Engineer: A tryptophan on a helix is the landmark of this site on ribosome-binding factor A, from Gammaproteobacteria. The binder is a nanobody, numbered sequentially along its chain.

Target: MAREFSRSDRVAAEVQRELATTIQMEFRNPKLGFITVNTVRVSRDLDVAKVYVGVMNADESQIEESLKILNKSAPWLRHALSGRVRMRRVPELRFVFDESIERGARLTTLIENLDLPDKKDDADSD

Starting binder: QVQLQESGGGLVQAGGSLRLSCKASGITVSGVATTWYRQAPGKERELVALILIFGFTYTVDSVKGRFTISRDNVQNTVYLEMNNLKPEDTAVYYCNAFSTSTGEEYWGQGTQVTVSS

This is the structural model for those sequences.
Amino acid sequence: MAREFSRSDRVAAEVQRELATTIQMEFRNPKLGFITVNTVRVSRDLDVAKVYVGVMNADESQIEESLKILNKSAPWLRHALSGRVRMRRVPELRFVFDESIERGARLTTLIENLDLPDKKDDADSD
Amino acid sequence: QVQLQESGGGLVQAGGSLRLSCKASGITVSGVATTWYRQAPGKERELVALILIFGFTYTVDSVKGRFTISRDNVQNTVYLEMNNLKPEDTAVYYCNAFSTSTGEEYWGQGTQVTVSS
């Protein structure tokens, strides 16, 4: 039943958990949207962690401002993680907006439209 | 204008103690994360200790158990208590403040700590 995880999978999971906690505690700015840490992907050499974030209840400009501040904060967040995670070297952090939830919603809508009775003019080459 | 002023450095014998102060003006220390760095001659600047806005503290392994970071919100000052000092602790110590609201970073000018053997 239990699946073996690679070292980078374990690093990614630990970074995701501790980073989510740190962001919740330290980024209490009401002009920014509510930031969630959705997925962390760590490079093979463990040098870089790409952090996919959601920004809830936010318009496009709030999302952009939140990402700007997060990426300016990346060196500091890396240092803050140094005492919270069990690794010799914390990866450098890069924050990107997580479009996967929106893409998933679009795909669901497309599938539902394909199941509608009439016209299937939009053929996907999936 | 945001200013950070370090003080409390000086010359001390090995095994001795110093307390560094980082007095802030133009910001409140309770609203920023504060980090002490040090730079020895010919070496790169390195993190020593940090204190987060909500009180989490961290010290690097080389000074763990000897150095303690703390914050006094009334005096608007962050301290680095340094005990059992060793010659390898000799460096210029810098205070750094970081705003998670703006991503802005502020540096003090540094205070010299010299530990004689």

How do they fit together?

Analyst: Every structure and binding change here is a model's prediction rather than an observation. The tryptophan is the target's Trp76, and the binder's Ala33, Leu52, Phe98 and Thr100 gather around it. Nearby on the target are the helical residues Lys72, Ser73, His79 and Ala80, and a stretch from Met25 to Asn29 that runs out of a helix into a loop.

Engineer: Is Gly103Tyr, in CDR3, likely to make the binder stickier?

Analyst: No, likely less sticky. Gly103 only grazes the target's Ile69, Lys72 and Ser73, and with tyrosine there is no dependable pose. Perhaps the ring lacks room, or the loop needs glycine's flexibility.

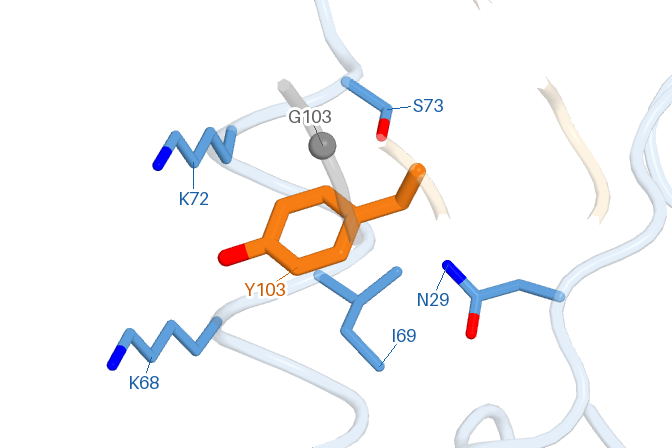
Gly103Tyr near the target's Ile69, Lys72 and Ser73, with the old side chain gray, the new one orange and target residues blue. Only one of the repeated predictions is pictured each time, with dashes for its possible hydrogen bonds; a bond that most other predictions lack is treated as absent in the text.

Engineer: What would you anticipate from Phe54Asn, in CDR2?

Analyst: A predicted decline. Phe54 rests against the target's Met25, Glu26 and Arg28. The asparagine variant cannot be placed reliably, so I can't tell whether anything replaces that packing.

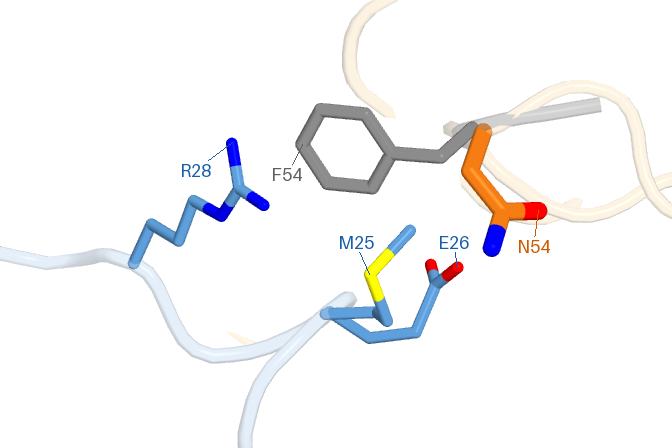
Phe54Asn laid onto the earlier pose, beside the target's Met25, Glu26 and Arg28.

Engineer: Suppose I say Phe54Ser would impair recognition. True?

Analyst: Not true; recognition is predicted to improve. Serine gives up the ring's packing but hydrogen-bonds to the target's Glu26 through both backbone and side chain. The binder's Ile53 now reaches Arg28, and Thr100 and Ser101 gain hydrogen bonds with Arg28 and Asn29, although Thr100 stops packing against Glu26. A short hydroxyl side chain may let both loops settle along this stretch. Ser54 joins the parent sequence.

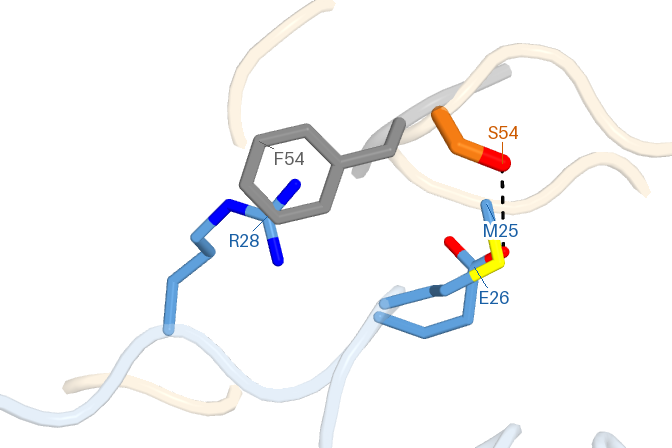
Phe54Ser with the target's Met25, Glu26 and Arg28.

Engineer: Does the binder bind better with Ala33Lys, in CDR1?

Analyst: No, it is predicted to bind far worse. Ala33 sets its methyl group against the target's Trp76, while lysine yields no trustworthy pose. A long, charged chain probably doesn't fit there.

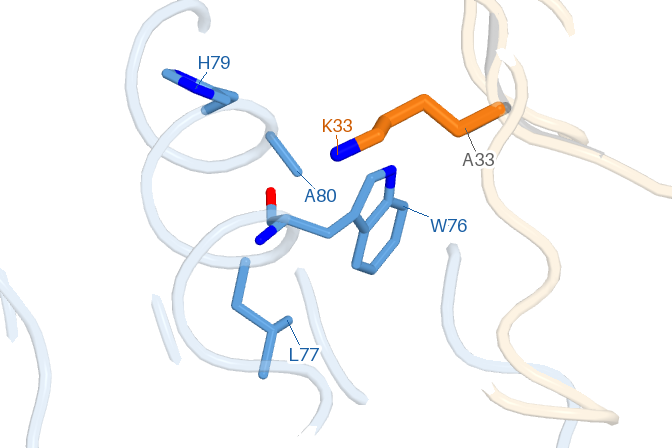
Ala33Lys laid onto the earlier pose, near the target's Trp76, His79 and Ala80.

Engineer: Does Ser54Lys leave binding better or worse than in the parent sequence?

Analyst: Far worse, by the prediction. Serine hydrogen-bonds to the target's Glu26, and the lysine variant has no reliable placement. Lysine might seem a natural partner for glutamate, but the target's Arg28 is also close and could repel it.

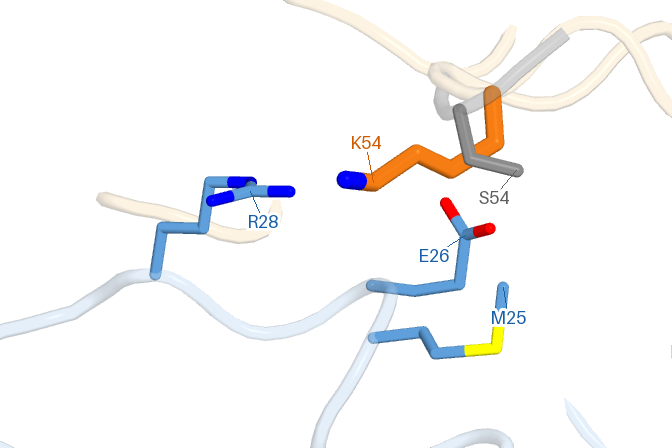
Ser54Lys beside the target's Met25, Glu26 and Arg28.

Engineer: Is Leu52Gly, in CDR2, likely to make it stickier?

Analyst: Yes, likely stickier. Leu52 lies against the target's Glu26, Trp76 and Ala80, whereas glycine only brushes the first two. Its neighbors step in: the binder's Leu50 meets Trp76, Phe56 meets Ala80, and Ser101 replaces Thr100 in bonding to the backbone of Arg28. I infer that removing bulk lets the surfaces seat better. Gly52 is carried forward.

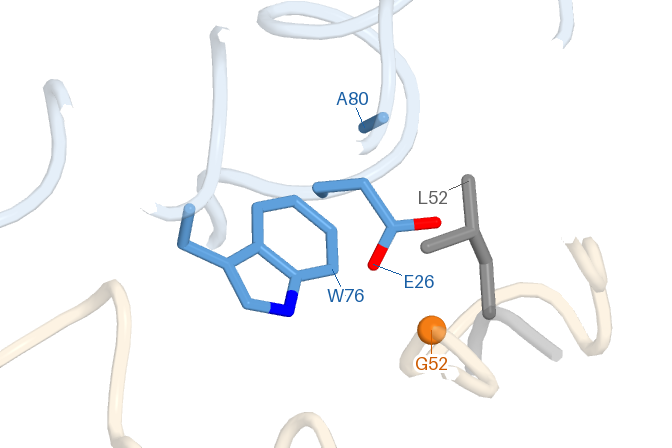
Leu52Gly facing the target's Glu26, Trp76 and Ala80.

Engineer: What do you expect from Phe98His, in CDR3?

Analyst: An improvement is expected. In the current parent sequence, Phe98 packs only against the target's Ser73. Histidine keeps that contact, adds a hydrogen bond to Ser73 and also lies against Trp76. A ring with polar nitrogens plausibly suits a spot offering both a hydroxyl and an aromatic face. Hydrogen bonds from the binder's Ser101 to Arg28 and Gly103 to Lys72 disappear, but His98 stays.

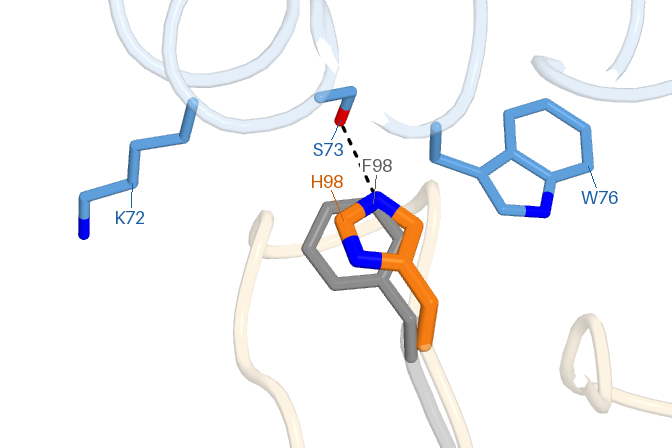
Phe98His with the target's Lys72, Ser73 and Trp76.

Engineer: Glu104Asp and Glu105Asp together, in CDR3, would impair recognition. Is that true?

Analyst: No, predicted recognition improves. Glu104's starting salt bridge to the target's Lys72 is no longer steady by now, and Asp104 restores it. Position 105 has no lasting contact in either form. The binder's Tyr37 also gains packing with His79, Phe56 with Met25, and Thr102 a backbone hydrogen bond to Lys72. The shorter acid may hold its charge better placed, but the changes come together, so neither gets sole credit. Both enter the parent sequence.

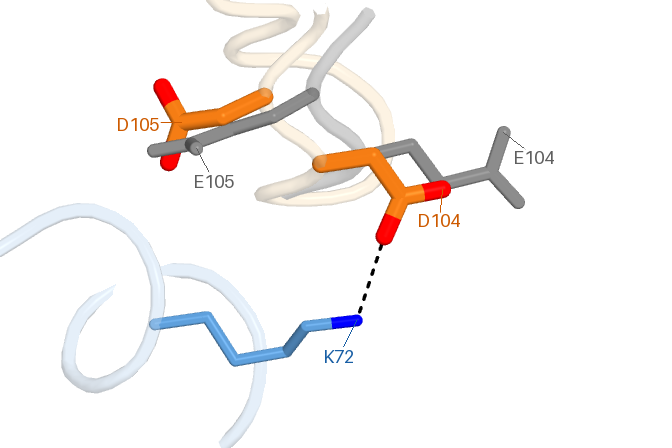
Glu104Asp and Glu105Asp with the target's Lys72.

Engineer: Does it bind better with Phe56Gln, in CDR2?

Analyst: No, worse in the model. Phe56 leans on the target's Met25, while glutamine only skims Met25, Glu26 and Arg84. The binder's Thr100 gains a bond to Asn29 but loses its hold on Glu26 and Trp76, and Ser101 stops packing against Asn29. A nonpolar ring seems a better partner for methionine than an amide.

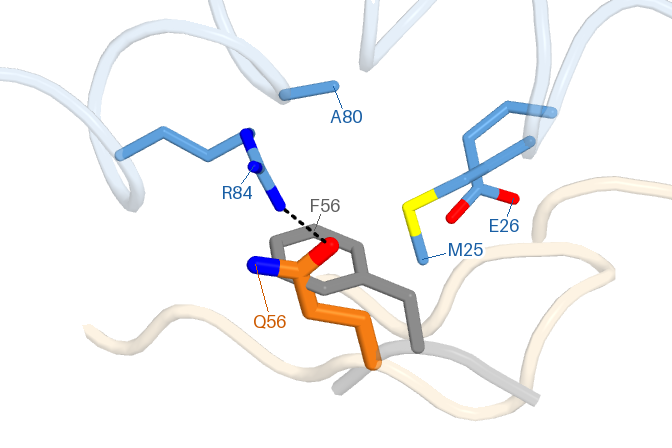
Phe56Gln near the target's Met25, Glu26, Ala80 and Arg84.

Engineer: Is Gly103Asp better or worse than the parent sequence?

Analyst: Predicted to be far worse. Glycine's light touch on the target's Ile69, Lys72 and Ser73 gives way to no credible pose, despite the nearby positive charge. Since tyrosine also fares worse, I suspect this position needs glycine's small size or backbone freedom.

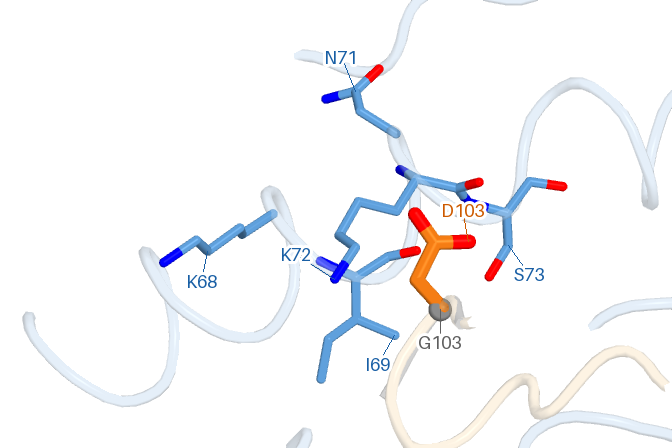
Gly103Asp laid onto the earlier pose, near the target's Lys68, Ile69, Lys72 and Ser73.

Engineer: Are Ser54Thr and Tyr58Glu, both in CDR2, likely to make it stickier together?

Analyst: No, likely less sticky. Threonine keeps serine's hydrogen bonds to the target's Glu26 and the contact serine now makes with Met25. Tyr58 covers Ser82 and Gly83, but glutamate reaches only Gly83, and the binder's Ile53 loses Arg28. Losing the flat ring could be the cost, though threonine's extra methyl can't be ruled out.

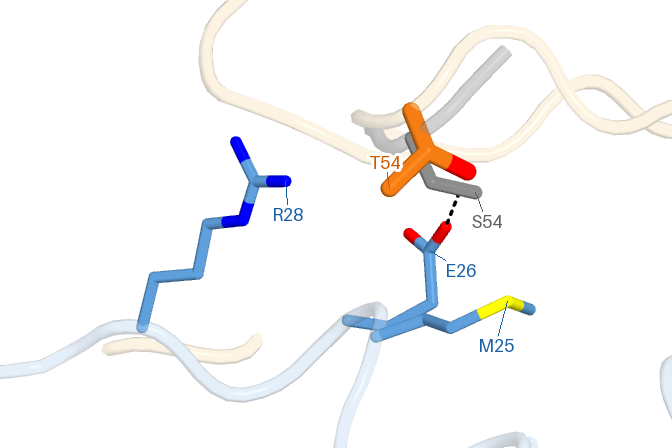
Ser54Thr with the target's Met25, Glu26 and Arg28.

Engineer: What would you anticipate from Ser54Leu?

Analyst: A decline in predicted binding. Leucine still touches the target's Met25 but makes neither hydrogen bond to Glu26. The binder's Ile53, Phe56 and Thr100 also lose their packing against Arg28, Met25 and Trp76, respectively. Nonpolar contact alone appears a poor substitute here.

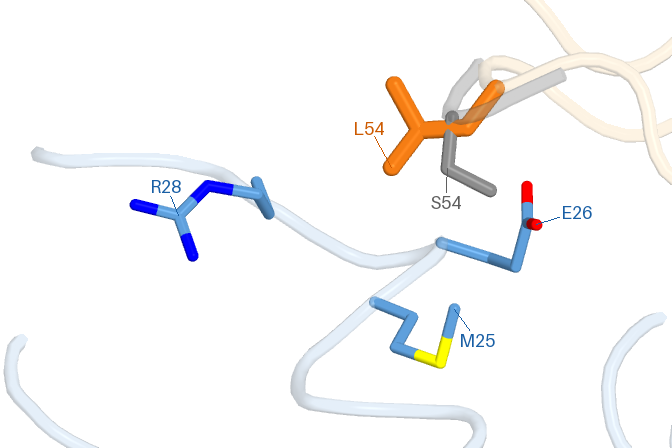
Ser54Leu beside the target's Met25, Glu26 and Arg28.

Engineer: Ile53Trp in CDR2 plus Ser101Gly in CDR3 would impair recognition. True?

Analyst: True, according to the prediction. Tryptophan keeps isoleucine's contacts with the target's Glu26 and Arg28, and adds packing and another hydrogen bond at Glu26. Gly101 retains the backbone bond to Asn29 but loses serine's packing there. The binder's Ser54 and Phe56 both leave Met25, and Thr100 leaves Trp76. Local gains may be outweighed by losses elsewhere, but I can't assign the decline to either change.

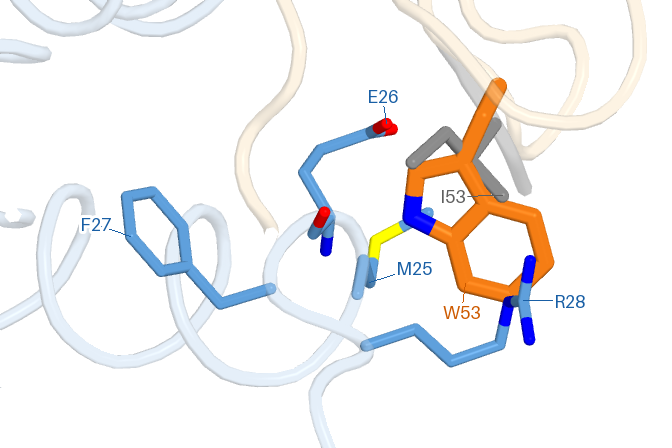
Ile53Trp with the target's Met25, Glu26, Phe27 and Arg28.

Engineer: Does it bind better with Gly52Tyr?

Analyst: No, the model puts it far worse. Glycine just grazes the target's Glu26, whereas tyrosine presses against Glu26, Trp76 and Ala80 and hydrogen-bonds to the backbone of Ala80. Yet the binder's Leu50 loses His79, Ile53 loses Arg28 and Ser54 loses Met25. As with leucine, bulk here seems to win contacts for itself at its neighbors' expense.

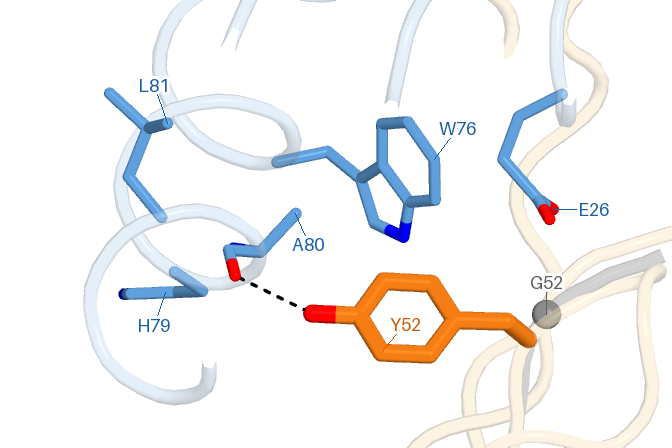
Gly52Tyr among the target's Glu26, Trp76, His79 and Ala80.

Engineer: Does Ala33Arg leave binding better or worse?

Analyst: Far worse in the prediction. Alanine's contact with the target's Trp76 is replaced by no convincing pose. Arginine can stack on tryptophan, but it fares as lysine does, suggesting too little room or a poor setting for positive charge.

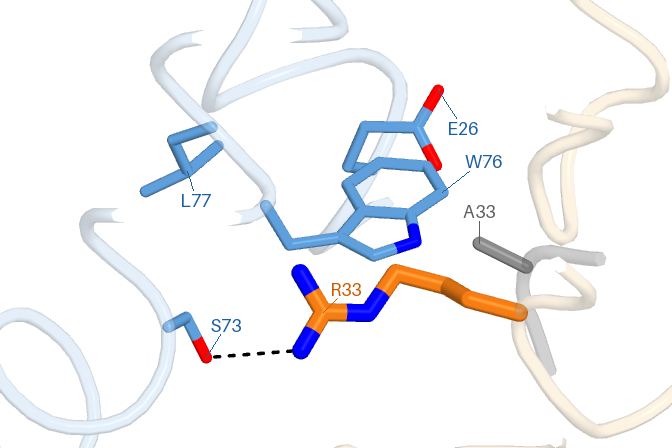
Ala33Arg laid onto the earlier pose, near the target's Glu26, Ser73 and Trp76.

Engineer: Is Ser54Glu likely to make it stickier?

Analyst: No, likely about unchanged, so the parent sequence keeps serine. Glutamate preserves the contact with the target's Met25 and the backbone bond to Glu26, but loses the side-chain bond. The binder's Ile53 also loses Arg28, and Phe56 loses Met25. The contacts don't explain the tie, though attraction to nearby Arg28 might compensate. Neither small size nor a hydroxyl seems essential here.

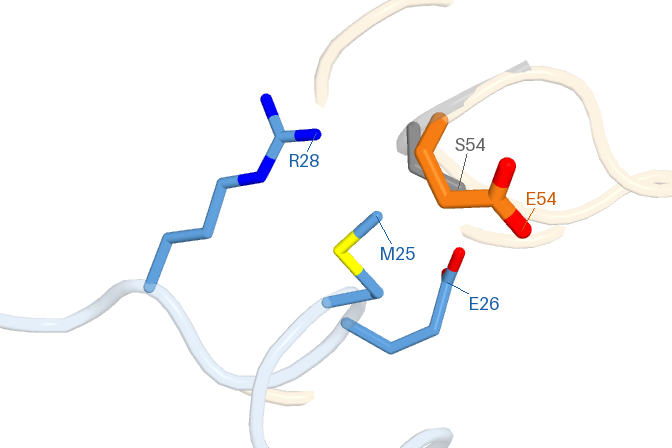
Ser54Glu beside the target's Met25, Glu26 and Arg28.

Engineer: Which design comes out best overall?

Analyst: The one carrying Leu52Gly, Phe54Ser, Phe98His, Glu104Asp and Glu105Asp. It is predicted to bind far better than the starting binder, with a confidently modelled interface.

Final binder: QVQLQESGGGLVQAGGSLRLSCKASGITVSGVATTWYRQAPGKERELVALIGISGFTYTVDSVKGRFTISRDNVQNTVYLEMNNLKPEDTAVYYCNAHSTSTGDDYWGQGTQVTVSS

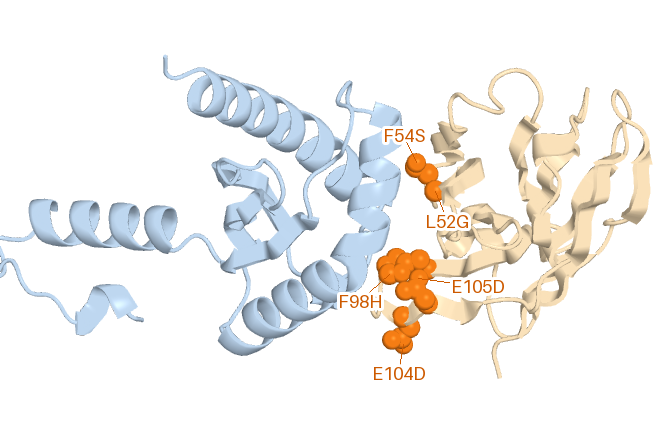
The final complex, with the target pale blue, the binder pale orange and side chains that differ from the start as orange spheres.

Engineer: So what does this target want from a binder?

Analyst: Around the target's Trp76, the predictions favor a small Ala33, a His98 that also bonds to Ser73, and open space at binder position 52. Thr100 links Trp76 to Glu26 and Phe27. Along the target's Met25 to Asn29, they favor hydrogen bonds from Ile53's backbone, Ser54, Thr100 and Ser101, with a nonpolar ring at 56 against Met25. Glutamate does about as well as serine at 54.

The binder's Tyr37, Leu47 and Leu50 surround the target's His79, and Tyr58 covers Ser82 and Gly83. The target's Lys72 pairs with Asp104, favored together with Asp105, and with the backbone of Thr102.

The predictions argue against long positive side chains at binder position 33, bulk at 52, glutamine at 56, and tyrosine or aspartate in place of Gly103. At 54 they disfavor lysine, leucine, phenylalanine and asparagine. Above all, they favor side chains that let their neighbors keep hold of the target.